# Shaping a minibinder against a bacterial tyrosine phosphatase

Our target was a bacterial protein-tyrosine-phosphatase, an enzyme that removes phosphate from tyrosine residues. The site lay across helices, a strand and neighbouring loops.

Target sequence: MNLLFVCSKNRQRSPTAAHVVANDPEFADAGYEALSAGLNADSDTPLTPDLIRWADVVLVMEPGQRTRLSRRFRAHLRGKRVVCLSVPDRFEVLDPELIELLRRRLRQHLR

Starting minibinder, 76 residues: DKKEEELEKFIIFRLKQVLKFLKIYRKDARNKGKKARKRVIRRVRRLYKKLEKRYRKGRHSKRYKKIIKRLKKALQ

Here is the predicted structure of the unmutated complex.
């Protein structure tokens, strides 16, 4: 199952989420694959239609990002599952508190 | 030292993701001609160079140098 994590800049939240899926045995052994991308043009990895096609589930961090995603990629998201993890923009990358919050939200949405 | 090791592991992880992006983008460009394939190479080159700049402190290990060499070869 292919998970695409999306935030605005692809610097803190979405790369940390992809790292959690790849490295935490709970998710890594369950057959998930994860990539991350950003909605901003200056993102480290800007989101493209190719990545949306690859994804089985697209996971955003905030409701505003879901709105931006849907507006820009409406046709590519038709029939695609989109989830909001509700993870605020107040963490550094790989922050232990961010990691733990992401683990909890992933358990809630991937069951 | 622990912080540098974690950053190194993280940049290597991000660069492995760039290799996956390359595979995805090449698959999508396969039937779209030479121009489309060239755009994939330019895009992927921009991605990893941006990551190199962001994670300067993690760039010292044999594993980092190995993944960069692999990326450069794949982009030839």
């Amino acid at each position: 199952m292919n998970l695409l994590f999306v935030c605005s800049k692809n610097r803190q939240r979405s790369p940390t989420a992809a790292h959690v899926v790849a490295n935490d045995p709970e998710f890594a052994d369950a057959g998930y694959e994860a990539l991350s991308a950003g909605l901003n043009a200056d993102s480290d990895t800007p989101l493209t239609p190719d990545l949306i096609r690859w994804a089985d589930v697209v996971l955003v961090m905030e409701p505003g990002q879901r709105t931006r995603l849907s507006r820009r990629f409406r046709a590519h998201l038709r029939g695609k599952r989109v989830v909001c993890l509700s993870v605020p923009d107040r963490f550094e990358v790989l922050d232990p508190e961010l990691i733990e919050l992401l683990r909890r939200r992933l358990r809630q949405h991937l069951r | 030292d622990k912080k540098e090791e974690e950053l190194e592991k993280f940049i290597i992880f991000r660069l492995k993701q760039v290799l996956k992006f390359l595979k995805i983008y090449r698959k999508d460009a396969r039937n779209k001609g030479k121009k489309a394939r060239k755009r994939v190479i330019r895009r992927v080159r921009r991605l990893y160079k941006k990551l190199e700049k962001r994670y300067r402190k993690g760039r010292h290990s044999k594993r980092y140098k190995k993944i960069i060499k692999r990326l450069k070869k794949a982009l030839q």

The binder's first helix ran from target Pro15 and His19, past Leu35, to Leu51 and Trp54, while its second helix met the target loop around Asp44. Everything we will say about binding was estimated from modelled structures, and none of it was tested in an experiment. Each trial began from the best design so far, and every change refers to a binder residue.

## 1. p.Lys20Arg

We begin in the first helix with p.Lys20Arg, which reduced predicted binding. Like lysine, arginine lay against target Leu35, and it added a salt bridge to target Glu33. Those contacts did not explain the loss, and the starting design stayed.

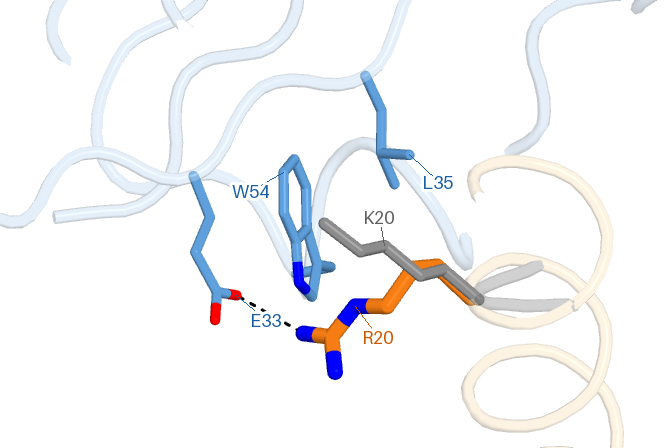
The p.Lys20Arg change, with the old side chain gray, the new one orange, and target Glu33, Leu35 and Trp54 blue. Only one of the repeated predictions is pictured each time, with dashes for its possible hydrogen bonds; the text counts only contacts that most of the models share.

## 2. p.Arg14Gln

With p.Arg14Gln, predicted affinity decreased sharply. Arginine had hydrogen-bonded to target Asn10 and rested against Pro15, whereas the shorter glutamine only grazed Pro15. Binder Gln17 gained a hydrogen bond to the backbone of target Ser36, apparently too little to compensate.

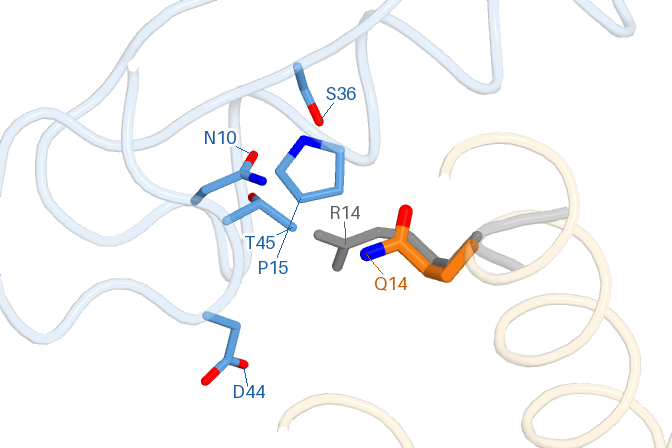
The p.Arg14Gln change beside target Asn10, Pro15, Ser36 and Asp44.

## 3. p.Phe10Ile

The design carrying p.Phe10Ile was predicted to bind worse. Phenylalanine had spanned target Pro15, His19, Val93 and Leu94, but isoleucine reached only Val93 and Leu94. Binder Phe13 also lost touch with target Ala22. The ring probably bridged the target's helix and loop in a way that a smaller side chain could not.

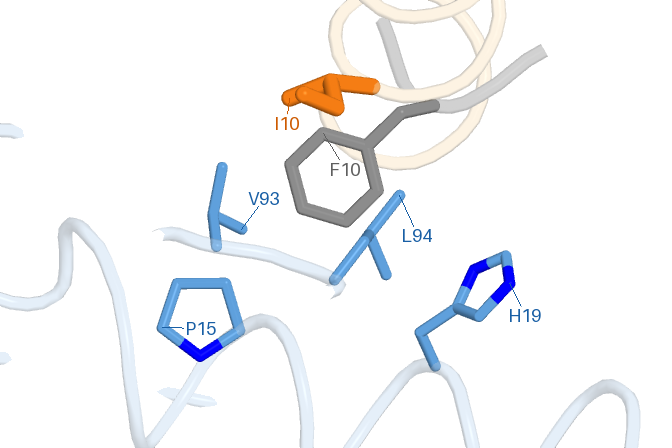
The p.Phe10Ile change among target Pro15, His19, Val93 and Leu94.

## 4. p.Phe21Ile

Further along the helix, p.Phe21Ile improved the modelled interface. Isoleucine kept the hydrophobic contacts with target Leu35 and Leu51 and gave up Thr45, while binder Lys20 gained a salt bridge to target Glu33. Perhaps a compact side chain let the helix settle more comfortably against the leucines. This became the best design so far, and Ile21 was carried forward.

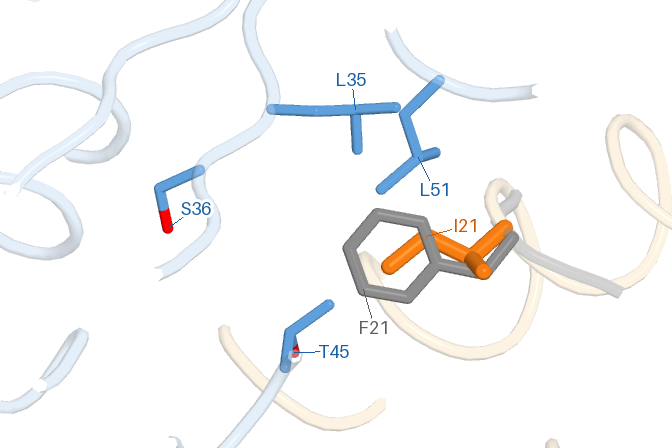
The p.Phe21Ile change facing target Leu35, Thr45 and Leu51.

## 5. p.Lys20Arg

On this new background, p.Lys20Arg greatly reduced predicted binding. Both side chains paired with target Glu33 and touched Leu35, so arginine brought no new partner. Elsewhere, binder Arg14 lost a hydrogen bond to target Asn10, which may have contributed.

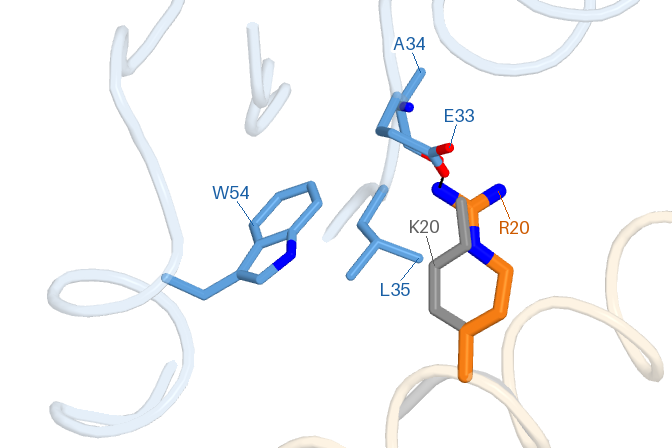
The p.Lys20Arg change near target Glu33, Ala34, Leu35 and Trp54.

## 6. p.Ile21Met

Predicted binding was essentially unchanged by p.Ile21Met. Methionine held on to target Leu35 but exchanged target Leu51 for Thr45, plausibly an even trade. Isoleucine stayed.

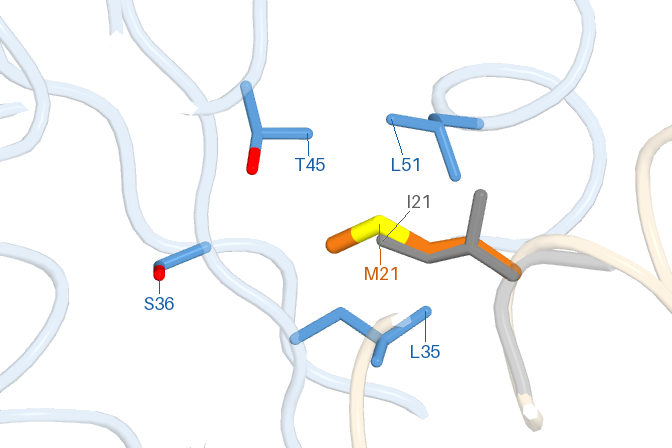
The p.Ile21Met change with target Leu35, Thr45 and Leu51.

## 7. p.Glu6Phe

Near the start of the first helix, p.Glu6Phe left predicted affinity about the same. Glutamate had only brushed target Leu94, and phenylalanine made fuller contact. However, binder Arg14 lost its hydrogen bond to the backbone of target Asn10, possibly cancelling the gain. The change was not kept.

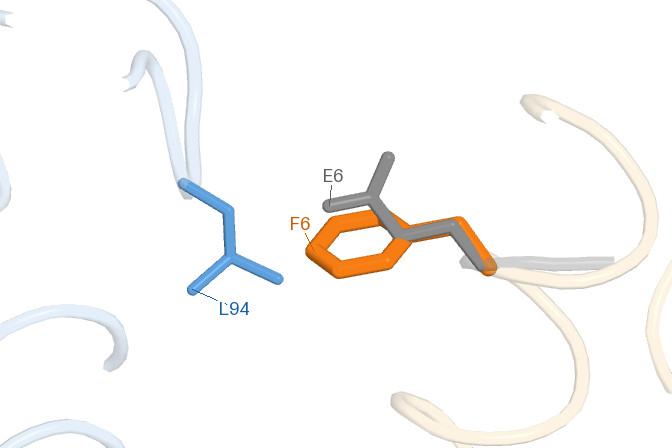
The p.Glu6Phe change next to target Leu94.

## 8. p.Arg14Gln

When p.Arg14Gln was tried with Ile21 present, the modelled interface deteriorated. Here arginine had hydrogen-bonded to the side chain and backbone of target Asn10, leaned on Pro15 and formed a salt bridge with Asp44. Glutamine retained only a glancing contact with Pro15, and binder Leu51 and Arg54 no longer nestled against target Asp44. Both reach and positive charge seemed to matter.

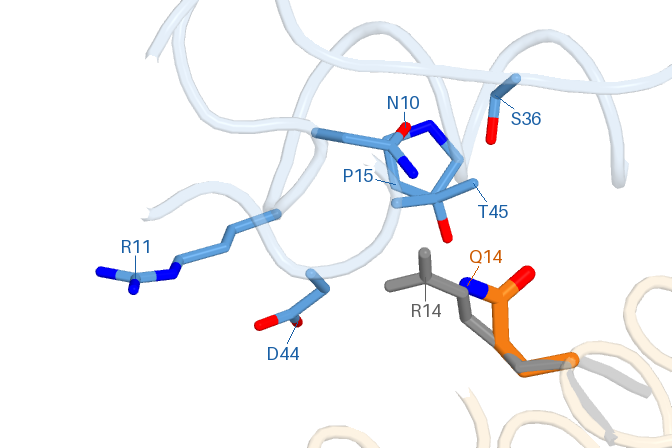
The p.Arg14Gln change amid target Asn10, Arg11, Pro15 and Asp44.

## 9. p.Phe13Tyr

Adding a hydroxyl through p.Phe13Tyr decreased predicted affinity. The ring still lay against target Ala18, His19 and Ala22, and it gained a hydrogen bond to the Ala18 backbone. The contacts alone did not account for the result, though stripping water from a hydroxyl can cost more than a new bond repays.

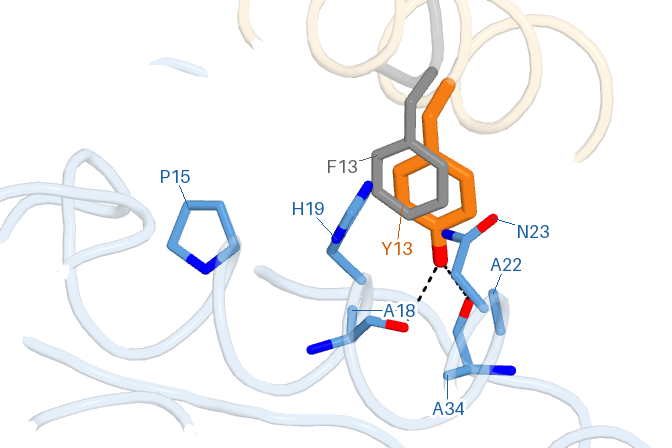
The p.Phe13Tyr change alongside target Ala18, His19 and Ala22.

## 10. p.Tyr25Asn

After p.Tyr25Asn, the design was predicted to bind far worse. Tyrosine had covered target Asp50 and Leu51, whereas asparagine touched and hydrogen-bonded to Thr48. Binder Arg14 also lost a hydrogen bond to target Asn10, and binder Lys50 lost contact with target Asp44. A small polar group was apparently a poor substitute for the broad ring.

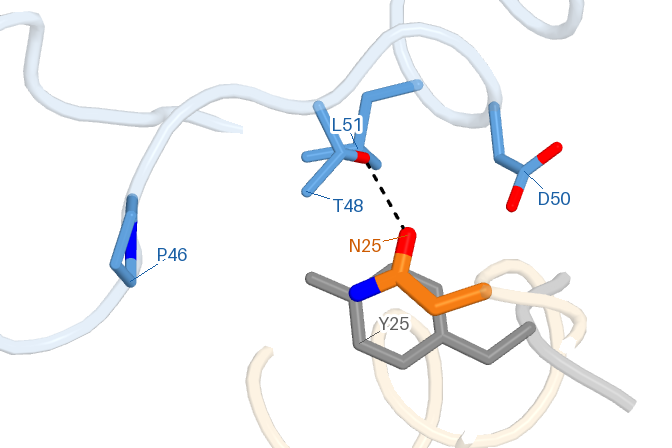
The p.Tyr25Asn change with target Thr48, Asp50 and Leu51.

## 11. p.Leu47Ser

Over on the second helix, p.Leu47Ser increased predicted affinity. Leucine had rested against target Thr45, while serine hydrogen-bonded to the backbone of target Asp44. Binder Lys50 gained a hydrogen bond to the backbone of target Asp42, and binder Tyr25 gained contact with target Thr48, although binder Lys50 and Arg54 lost their close fit against Asp44.

A small hydrogen-bonding residue probably suited this polar loop better than a greasy one. With Ile21 and Ser47 together, this became the best design so far.

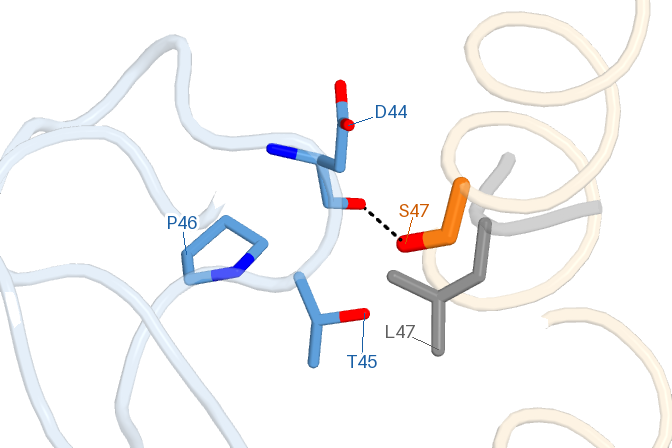
The p.Leu47Ser change beside target Asp44, Thr45 and Pro46.

## 12. p.Asp28Asn

Back on the first helix, p.Asp28Asn made little difference to predicted binding. Aspartate had formed a salt bridge with target Arg53 while sitting against the like-charged Asp50. Asparagine hydrogen-bonded to Asp50 but lost the bridge, so removing a repulsion and an attraction together may have balanced out. Aspartate was retained.

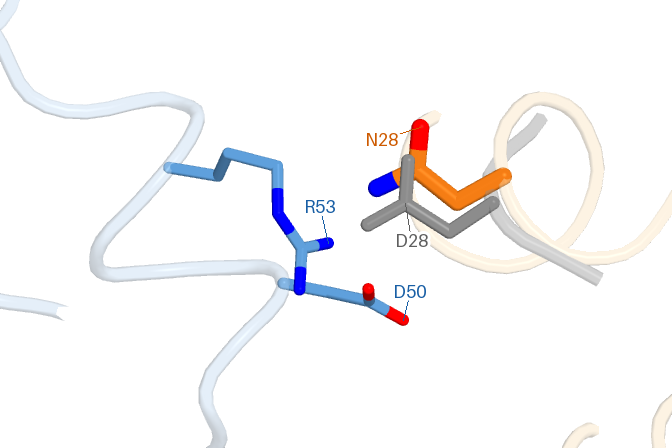
The p.Asp28Asn change near target Asp50 and Arg53.

## 13. p.Ile24Tyr

The modelled interface deteriorated with p.Ile24Tyr. Isoleucine had fitted against target Asp50, Leu51 and Trp54. Tyrosine still touched Asp50 and Trp54 and hydrogen-bonded to their backbones, but it lost Leu51, and binder Tyr25 lost contact with target Thr48. The snug hydrophobic fit seemed to be worth more than the added bonds.

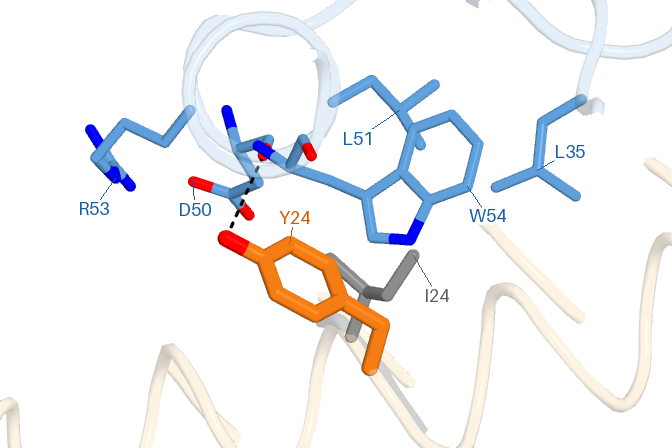
The p.Ile24Tyr change among target Asp50, Leu51 and Trp54.

## 14. p.Lys20Arg

With Ser47 in place, p.Lys20Arg left predicted binding about level and was not adopted. Arginine kept lysine's contact with target Leu35 and added a salt bridge to Glu33. Notice that arginine had these same partners on every background, yet its effect ranged from neutral to a large loss, so the local contacts could not explain the outcomes.

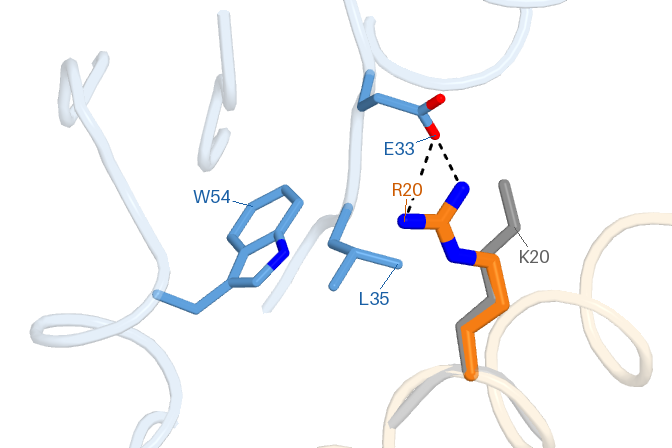
The p.Lys20Arg change with target Glu33, Leu35 and Trp54.

## 15. p.Arg56Ser

In a binder loop, p.Arg56Ser had no clear effect on predicted affinity. Neither residue made lasting contact with the target, which was consistent with that result. Arginine stayed.

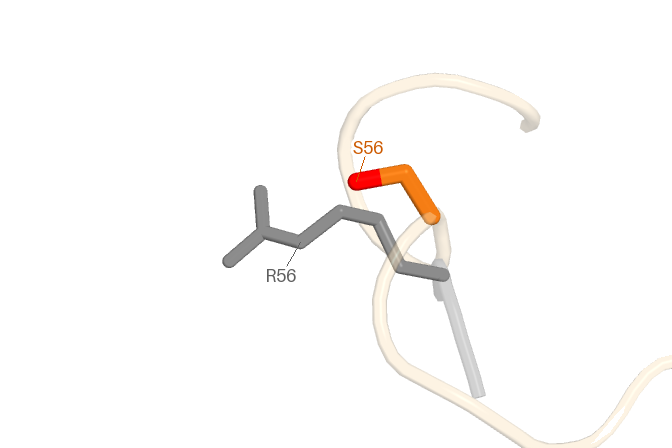
The p.Arg56Ser change, with no target residue near enough to draw.

## 16. p.Gln17Phe

Predicted binding was greatly reduced by p.Gln17Phe, in the middle of the first helix. Glutamine had touched target Leu35 and hydrogen-bonded to the backbone of Ala34. Phenylalanine contacted target Ala18, Ala34 and Leu35 but could not supply that bond. It may have crowded the interface or covered a backbone group left without a partner.

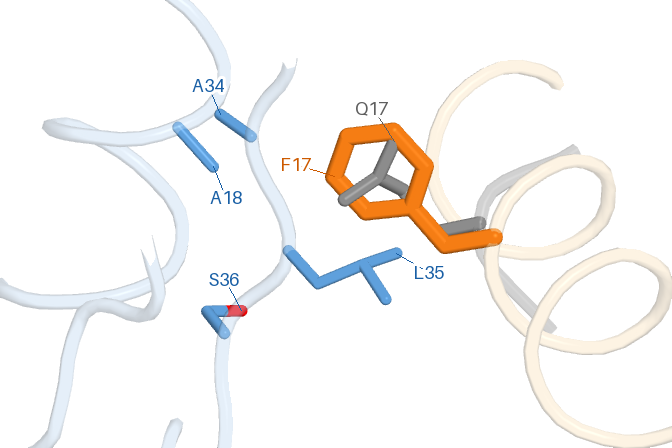
The p.Gln17Phe change facing target Ala18, Ala34 and Leu35.

## What this target wanted from a binder

The best design overall came from trial 11. It combined p.Phe21Ile with p.Leu47Ser and was predicted to bind far better than the start, with a confidently modelled interface.

Final sequence: DKKEEELEKFIIFRLKQVLKILKIYRKDARNKGKKARKRVIRRVRRSYKKLEKRYRKGRHSKRYKKIIKRLKKALQ

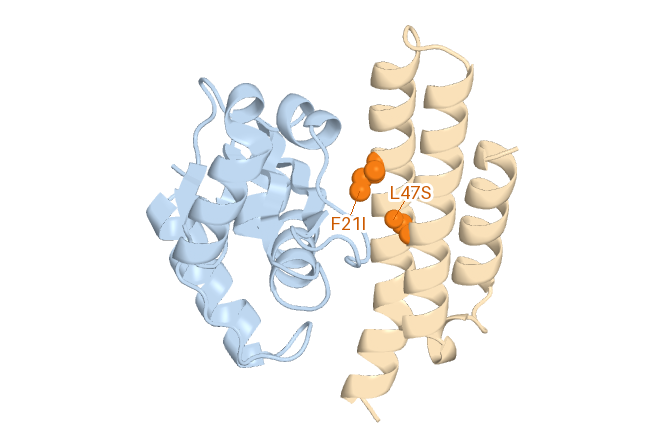
The whole final complex, with the target pale blue, the binder pale orange, and the side chains from p.Phe21Ile and p.Leu47Ser as orange spheres.

So what should we take away? Along the binder's first helix, the predictions favored aromatic rings at Phe10 and Phe13, around target His19, and at Tyr25, over target Thr48, Asp50 and Leu51. They favored aliphatic side chains for the target patch of Leu35, Leu51 and Trp54, with isoleucine or methionine at binder position 21 and isoleucine at 24.

Among polar residues, the predictions favored the binder's long, positive Arg14 for target Asn10 and Asp44, and its Gln17 for the backbone of target Ala34. On the second helix, they favored a small hydrogen-bonding Ser47 against the target's acidic loop.

They argued against shrinking binder positions 10, 14 or 25, placing aromatic rings at 17, 21 or 24, adding a hydroxyl at 13, or using arginine at 20. In these models, an extra hydrogen bond or salt bridge was no guarantee of improvement, and each had to be weighed against what happened across the rest of the interface.